Substitutions in a minibinder directed at a 2Fe-2S ferredoxin-type protein

The target is a 2Fe-2S ferredoxin-type domain-containing protein from Nitrospinota, and the sequence used may represent one domain of it. The site comprises a largely hydrophobic helical segment, an adjoining loop bearing arginines and cysteines, and lysines on a separate helix.

Target sequence: MLELQFTKQNRTIKAEPGETIREAAIRSKLSIYPHIFKILNCRGRGLCQSCTIKIVSGNAEPKNEIENQQLAKKLKKNPELRLACQVKVSDNMTIETHV

Starting minibinder, 80 residues: NHYNKHYSKAYLRRRRRIAIRRVLRIMRRVRPGISRRMLRRVERLLERLLEDYEDIDEFDDMIDDMHPNVIAMMIEDALQ

Folding the sequences together gives this model.
Amino acid sequence: MLELQFTKQNRTIKAEPGETIREAAIRSKLSIYPHIFKILNCRGRGLCQSCTIKIVSGNAEPKNEIENQQLAKKLKKNPELRLACQVKVSDNMTIETHV
Amino acid sequence: NHYNKHYSKAYLRRRRRIAIRRVLRIMRRVRPGISRRMLRRVERLLERLLEDYEDIDEFDDMIDDMHPNVIAMMIEDALQ
């Protein structure tokens, strides 16, 4: 069982290999969305950037095409950003939401 | 993230109104035949969501970066 530590919520949750960070957070009733984006988001379909997070530590696979496209402008300043709906969990990670 | 910017309350109210009108124009464009009642529902939703939201530049960036059909889908999802 893998673990995800969420720094801003001061919580650690369990995650299964292969599920996304978004899916793990939802299962544990932990919101990754800033206030307005709790309502205005694409529900994990990869069509927006509302689920943007920062991986503080831990191993994750390289960004996929969706992440590079959706985050293009933000990655110029913050190259470590990811989309929680696109990152499949394969290692323990420490995550910052509300970035 | 624009947490170092301090906009006046009057300026924020104007920017929110402009942002809401922009979304309403998008809805009319991508959902031809949308009723006045539905547009008022969209407007009220956005007024509530943006009422205490100070990072209006972040909202505008989201709208700029998103396909209009996705914006409409997200709005419709939020109204269900």

All structures and binding outcomes described here are computed, and none has been measured. Each design is made from, and compared with, the best sequence so far, termed the template.

Design 1 carries L49Y and M73Y. Binding after these substitutions is predicted to be weaker. In the binder's second helix, Leu49 rests against target Ile36, Ile39 and Leu40, whereas tyrosine loses Leu40. In the fourth helix, Tyr73 keeps the methionine's contacts with target Arg45 and Leu47 and adds a hydrogen bond to Arg45. Poorer hydrophobic packing may outweigh that bond, although neither substitution is isolated.

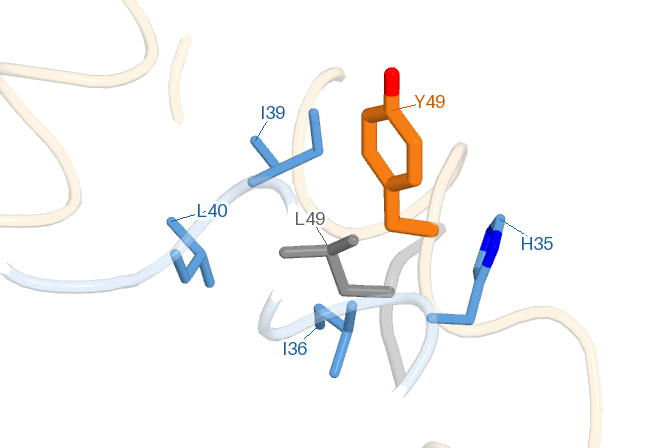
L49Y near target Ile36, Ile39 and Leu40, with the old side chain gray, the new one orange and target residues blue. The close-ups each come from a single predicted structure, whose polar contacts are dashed; the description keeps to bonds found in a majority of the models.

In design 2, A10S, D65N and D77E together are predicted to improve binding. Asp77, in the fourth helix, forms a salt bridge with target Arg45. The longer glutamate pairs with both Arg43 and Arg45 and adds a backbone hydrogen bond with Arg43, a plausible source of the gain. In the third helix, Asn65 gives up the aspartate's salt bridge to target Lys73, while binder Asp61 gains one to Lys74. Position 10 makes no lasting contact. All three substitutions enter the template.

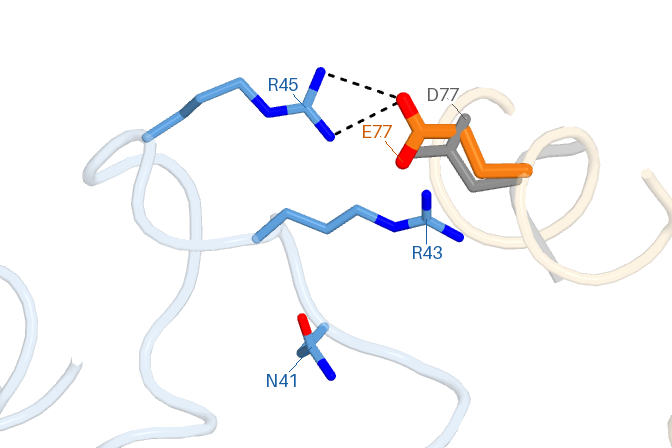
D77E beside target Asn41, Arg43 and Arg45.

For design 3, the prediction is that E77Q weakens binding. Glutamine hydrogen bonds to target Arg45 and the backbone of Asn41, but forms neither salt bridge. Because it is nearly the size of glutamate, the result suggests that the negative charge matters.

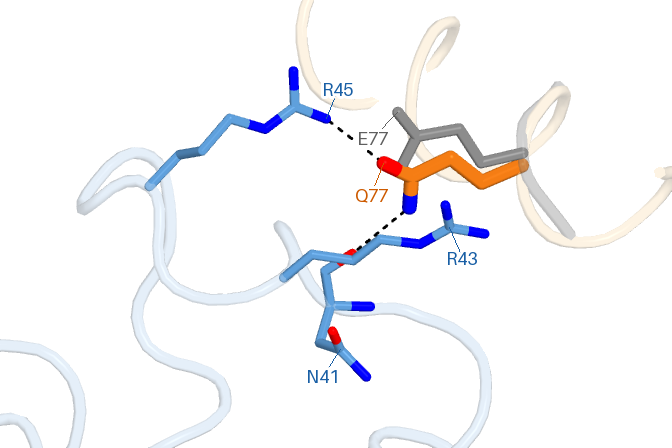
E77Q with target Asn41, Arg43 and Arg45.

With E58A, N69S and I75V introduced in design 4, predicted affinity holds roughly steady. Glu58 in the third helix lies against target Phe37, which alanine only grazes. Position 69 stays clear of the target, and either residue at 75 merely brushes target Leu40. The original side chains appear dispensable, and the template is unchanged.

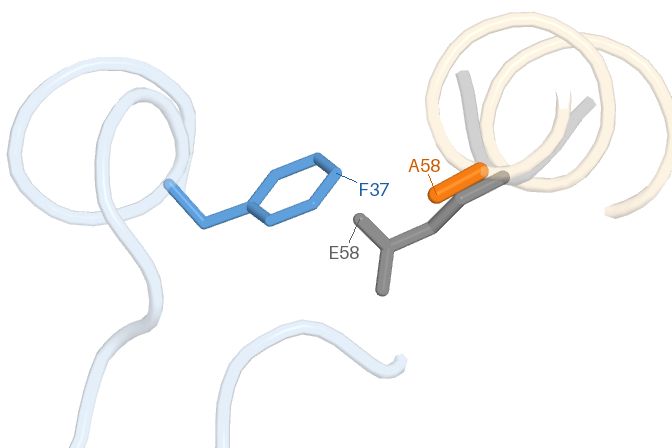
E58A next to target Phe37.

Bearing V30I, N65D and E77D, design 5 is expected to bind less strongly. Asp65 restores the salt bridge to target Lys73, but Asp77 pairs only with Arg45, and the bridge from binder Asp61 to target Lys74 disappears. Position 30 lies outside the interface. Regaining the lysine apparently does not make up for these losses.

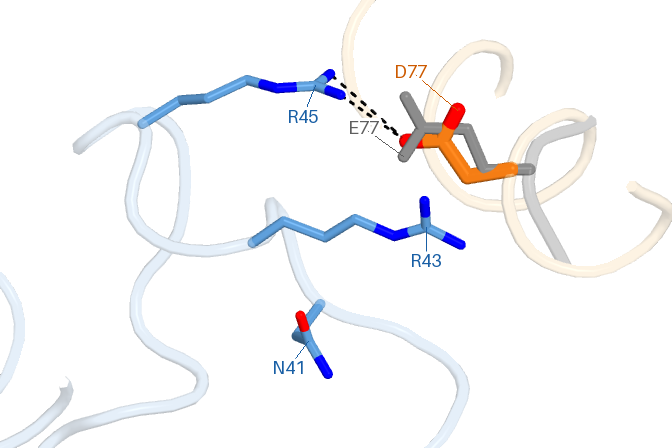
E77D near target Asn41, Arg43 and Arg45.

Design 6 examines E58F. Modelled binding is essentially unaffected. The ring keeps the contact with target Phe37 and adds Pro34, while binder Met62 gains target Gln49 and Ser50, and binder Met66 gains Phe37. The contacts do not explain why this wider packing brings no benefit, and the substitution is not retained.

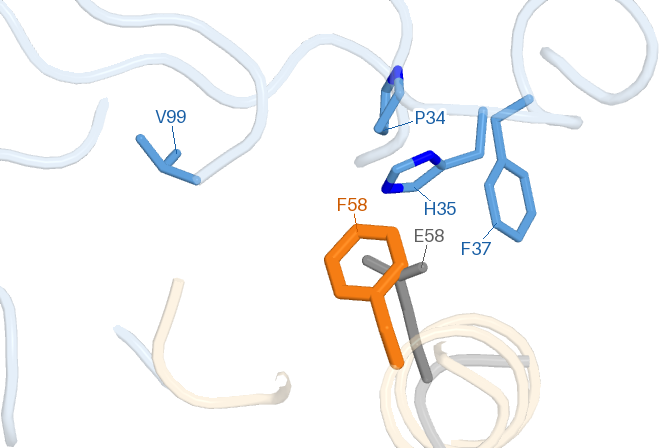
E58F among target Pro34, His35, Phe37 and Val99.

Binding after V70I, in design 7, is computed to be about the same. Both valine and isoleucine at this fourth-helix position lie against target Leu47. The extra carbon finds no new partner, and the template keeps valine.

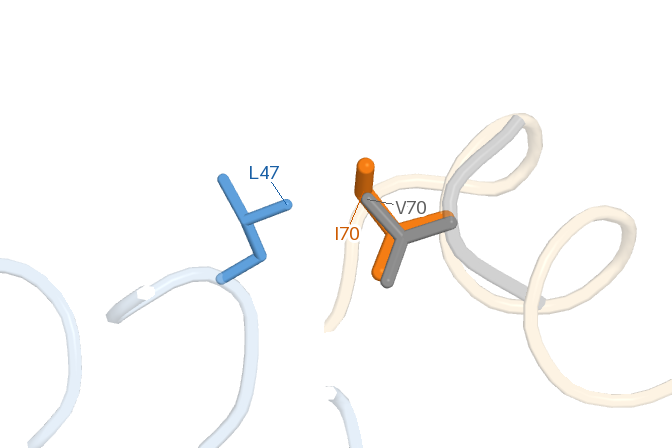
V70I beside target Leu47.

In design 8, N65V, M74I and E77D are expected to impair binding. Val65 settles against target Gln49, which asparagine only skims, and Ile74 preserves the methionine's contacts with target Leu40, Asn41 and Cys42. Asp77 loses the salt bridge and backbone hydrogen bond with target Arg43, and binder Asp61 parts from Lys74. The shorter acid, shared with design 5, is a likely contributor.

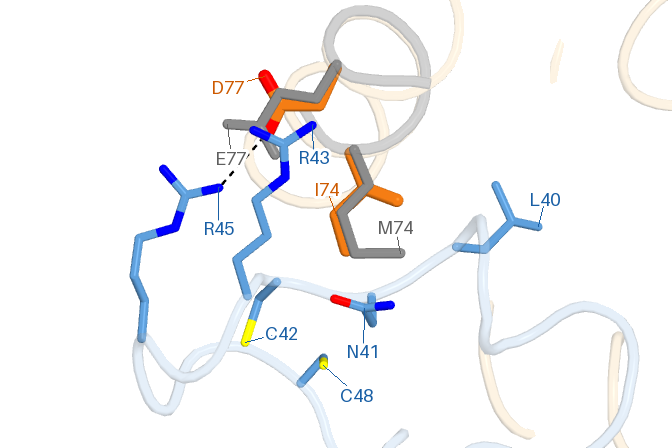
M74I and E77D facing target Leu40, Asn41, Cys42, Arg43 and Arg45.

The expectation for design 9 is that E77L weakens binding. Leucine still lies against target Arg43 but can form neither salt bridges nor side-chain hydrogen bonds. Nonpolar contact seems a poor replacement for charge pairing at this basic loop.

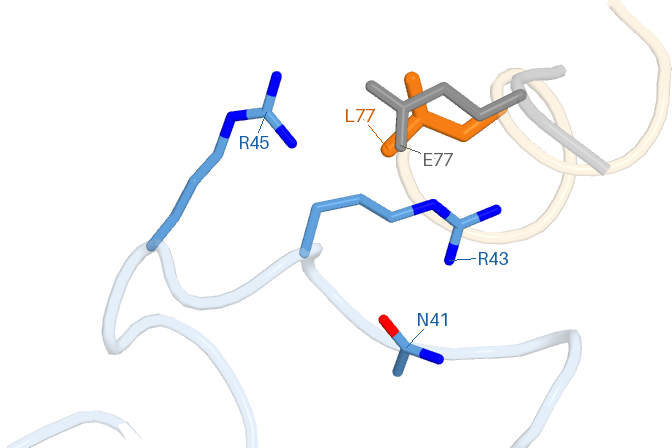
E77L alongside target Asn41, Arg43 and Arg45.

With Y53I, E77W and A78E introduced in design 10, predicted affinity falls sharply. Tyr53 in the third helix touches target His35 and Ile36, whereas isoleucine holds neither. Trp77 spreads over target Cys42, Arg43 and Arg45 without salt bridges, and Glu78 places a charge against hydrophobic Ile39, which alanine scarcely reaches. Any of these changes could contribute.

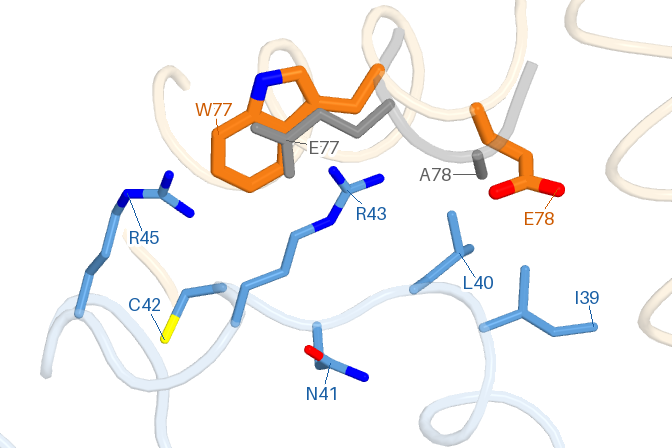
E77W and A78E near target Ile39, Leu40, Cys42, Arg43 and Arg45.

Bearing M66I, design 11 is predicted to bind with little change in strength. Position 66 lies in the loop between the binder's third and fourth helices, and both side chains contact target Cys48. Binder Met73 loses target Leu47 at no evident cost. The template is kept.

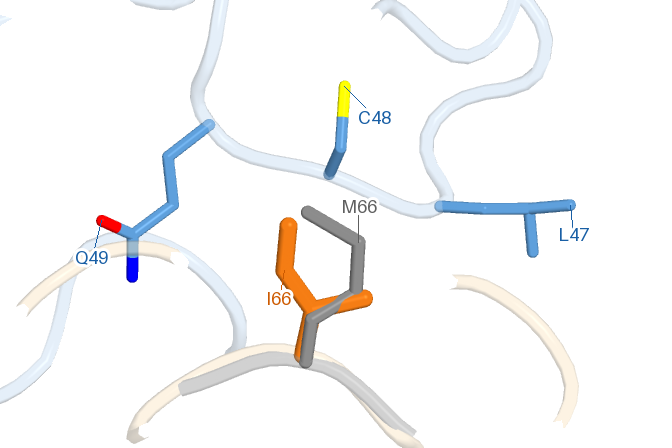
M66I beside target Leu47, Cys48 and Gln49.

Design 12 examines M38L, F59L and E77D. Computed binding is greatly diminished. Phe59 in the third helix sits against target Ile36, which the smaller leucine hardly reaches. Asp77 again keeps the salt bridge to target Arg45 but loses that to Arg43, and position 38 is away from the interface. Both the hydrophobic and the charged contacts suffer, and their shares cannot be separated here.

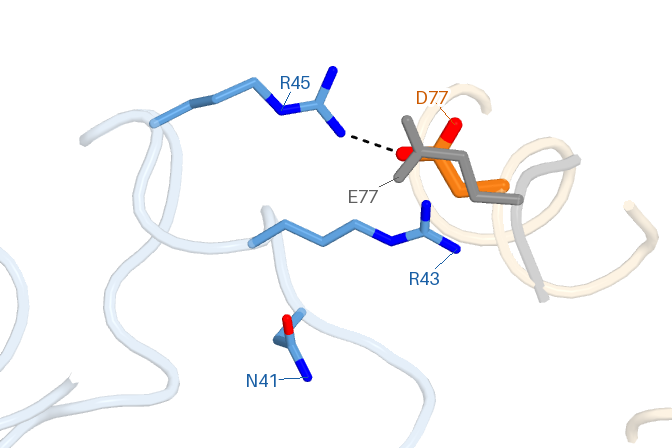
E77D with target Asn41, Arg43 and Arg45.

Binding after E77D alone, in design 13, is predicted to be far weaker. This time aspartate pairs with target Arg43 and loses Arg45. Binder Asp61 also loses target Lys74, and binder Met74 loses Cys42. Since the charge is conserved, aspartate appears too short to engage both arginines, which supports a role for D77E in design 2. The milder losses in designs 5 and 8 may reflect partial compensation by their other substitutions.

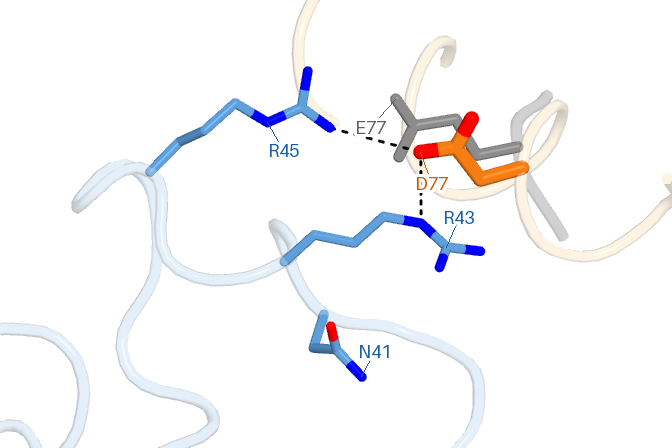
E77D facing target Asn41, Arg43 and Arg45.

In design 14, M66V is predicted to improve binding. Valine retains the loop's contact with target Cys48, while binder Met74 trades target Leu40 for Cys48 and binder Met73 loses Leu47. The smaller residue may leave room for Met74 to repack, a shift not seen with isoleucine in design 11. M66V joins the template.

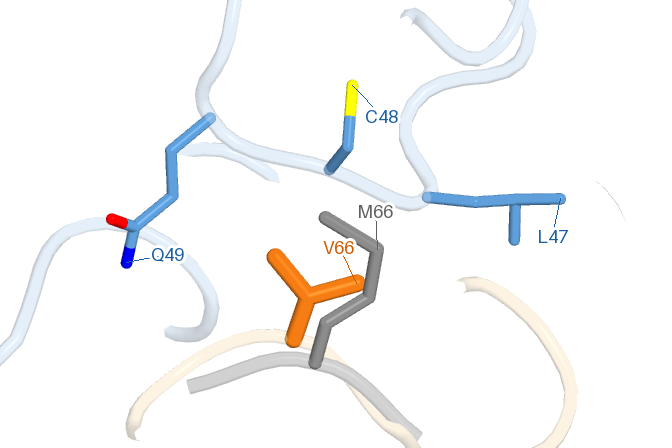
M66V next to target Leu47, Cys48 and Gln49.

For design 15, the prediction is that F59Q weakens binding severely. Glutamine gives up the phenylalanine's contact with target Ile36 and only brushes His35. Binder Tyr53 also loses Ile36, although binder Leu50 gains it. A polar amide seems ill suited to a surface otherwise covered by a large hydrophobic ring.

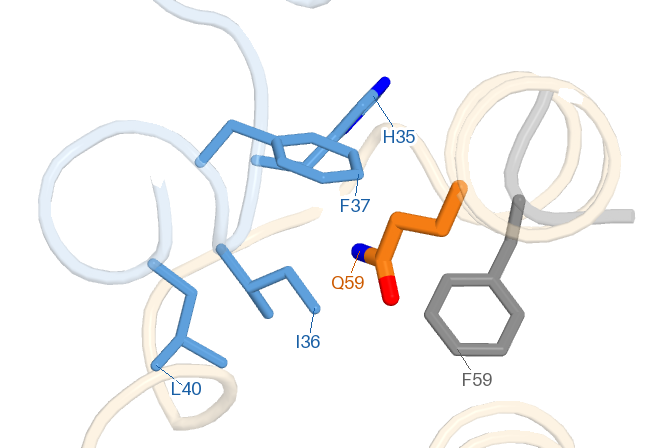
F59Q among target His35, Ile36, Phe37 and Leu40.

With F59L, D61P and I75H introduced in design 16, modelled affinity drops steeply. No reliable bound arrangement emerges, so new contacts cannot be assigned. In the template, Phe59 lies against target Ile36, Asp61 currently has no persistent partner, and Ile75 skims target Leu40. Losing the ring, disrupting the third helix with proline and making position 75 more polar are all possible causes.

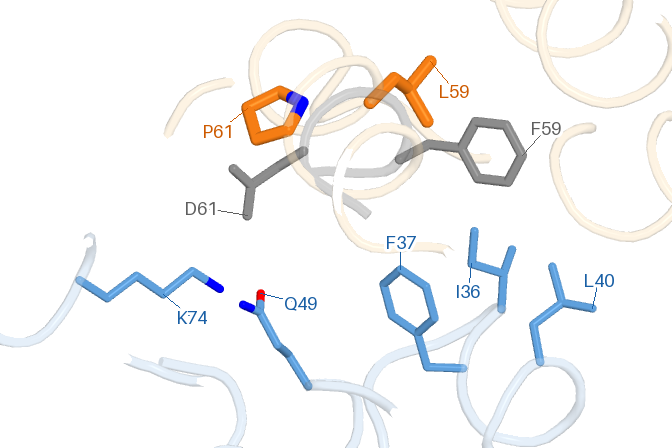
F59L and D61P laid onto the template's pose, with target Ile36, Phe37, Leu40, Gln49 and Lys74.

Bearing E54K, design 17 is expected to bind about as strongly as the template. Neither side chain at this third-helix position stays in contact with the target, which may be why the charge reversal is tolerated. It is not carried forward.

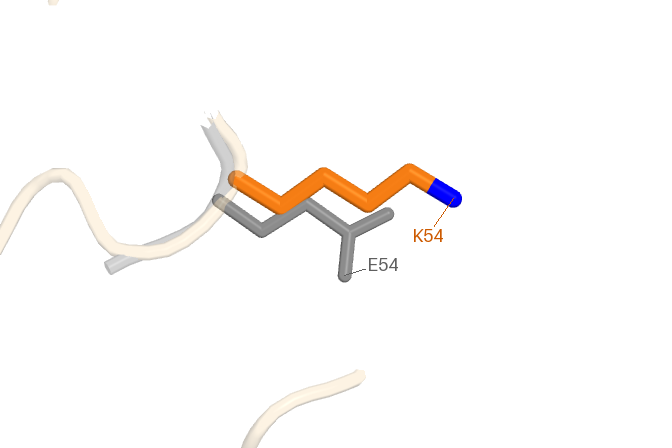
E54K, with no target residue close enough to be drawn.

Design 18 examines E58A and H67K. Predicted binding is enhanced. Ala58 maintains the contact with target Phe37, and loop position 67 has no stable target contact before or after. Binder Phe59 and Met62 now reach target Leu40, and binder Asp55 replaces Tyr53 against target Ile36. This repacking may explain the gain, but neither substitution can be credited alone, particularly as E58A is also part of the neutral design 4. Both are retained.

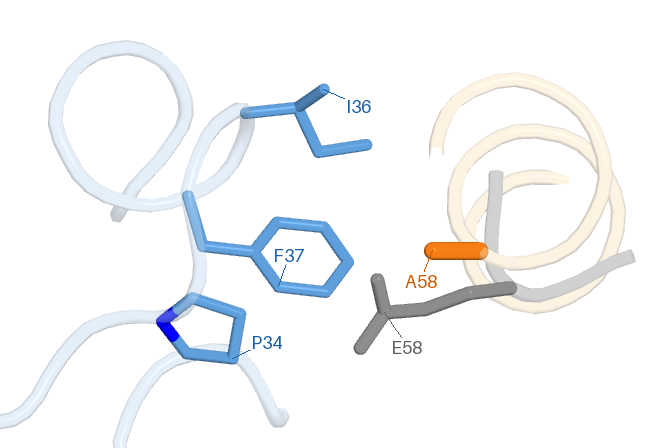
E58A near target Pro34, Ile36 and Phe37.

Design 18 is the best overall, carrying A10S, E58A, D65N, M66V, H67K and D77E. It is predicted to bind far better than the starting minibinder, and its interface is modelled with confidence.

Final sequence: NHYNKHYSKSYLRRRRRIAIRRVLRIMRRVRPGISRRMLRRVERLLERLLEDYEDIDAFDDMIDNVKPNVIAMMIEEALQ

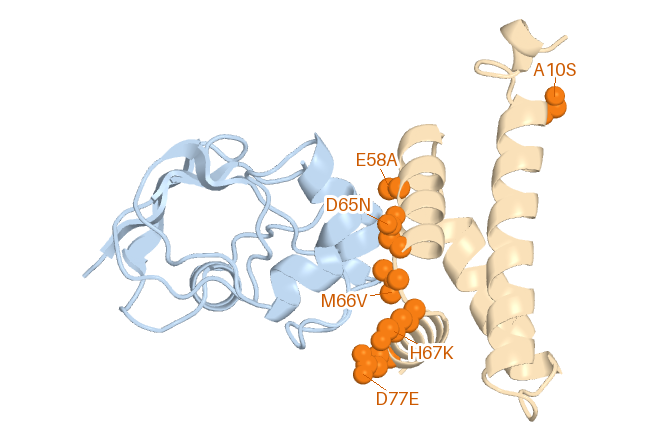
The final complex, with the target pale blue, the binder pale orange and side chains that differ from the start as orange spheres.

The predictions favor a binder that combines charge pairing with hydrophobic packing. At binder position 77 they favor glutamate, which appears to have both the charge and the reach for target Arg43 and Arg45. At position 59 they favor phenylalanine over target Ile36 and Leu40, with binder Leu49 and Met62 extending the nonpolar cover to Ile39 and Phe37. Around target Leu47 and Cys48, compact valine is preferred at binder position 66, alongside Val70, Met73 and Met74. Binder Asp61 adds a salt bridge to target Lys74, while positions 54 and 58 tolerate quite different side chains.

The predictions disfavor a shorter or uncharged residue at 77 and a polar one at 59. Less certainly, because they occur only in combinations, leucine at 59, proline within the third helix and a charge against target Ile39 are also best avoided.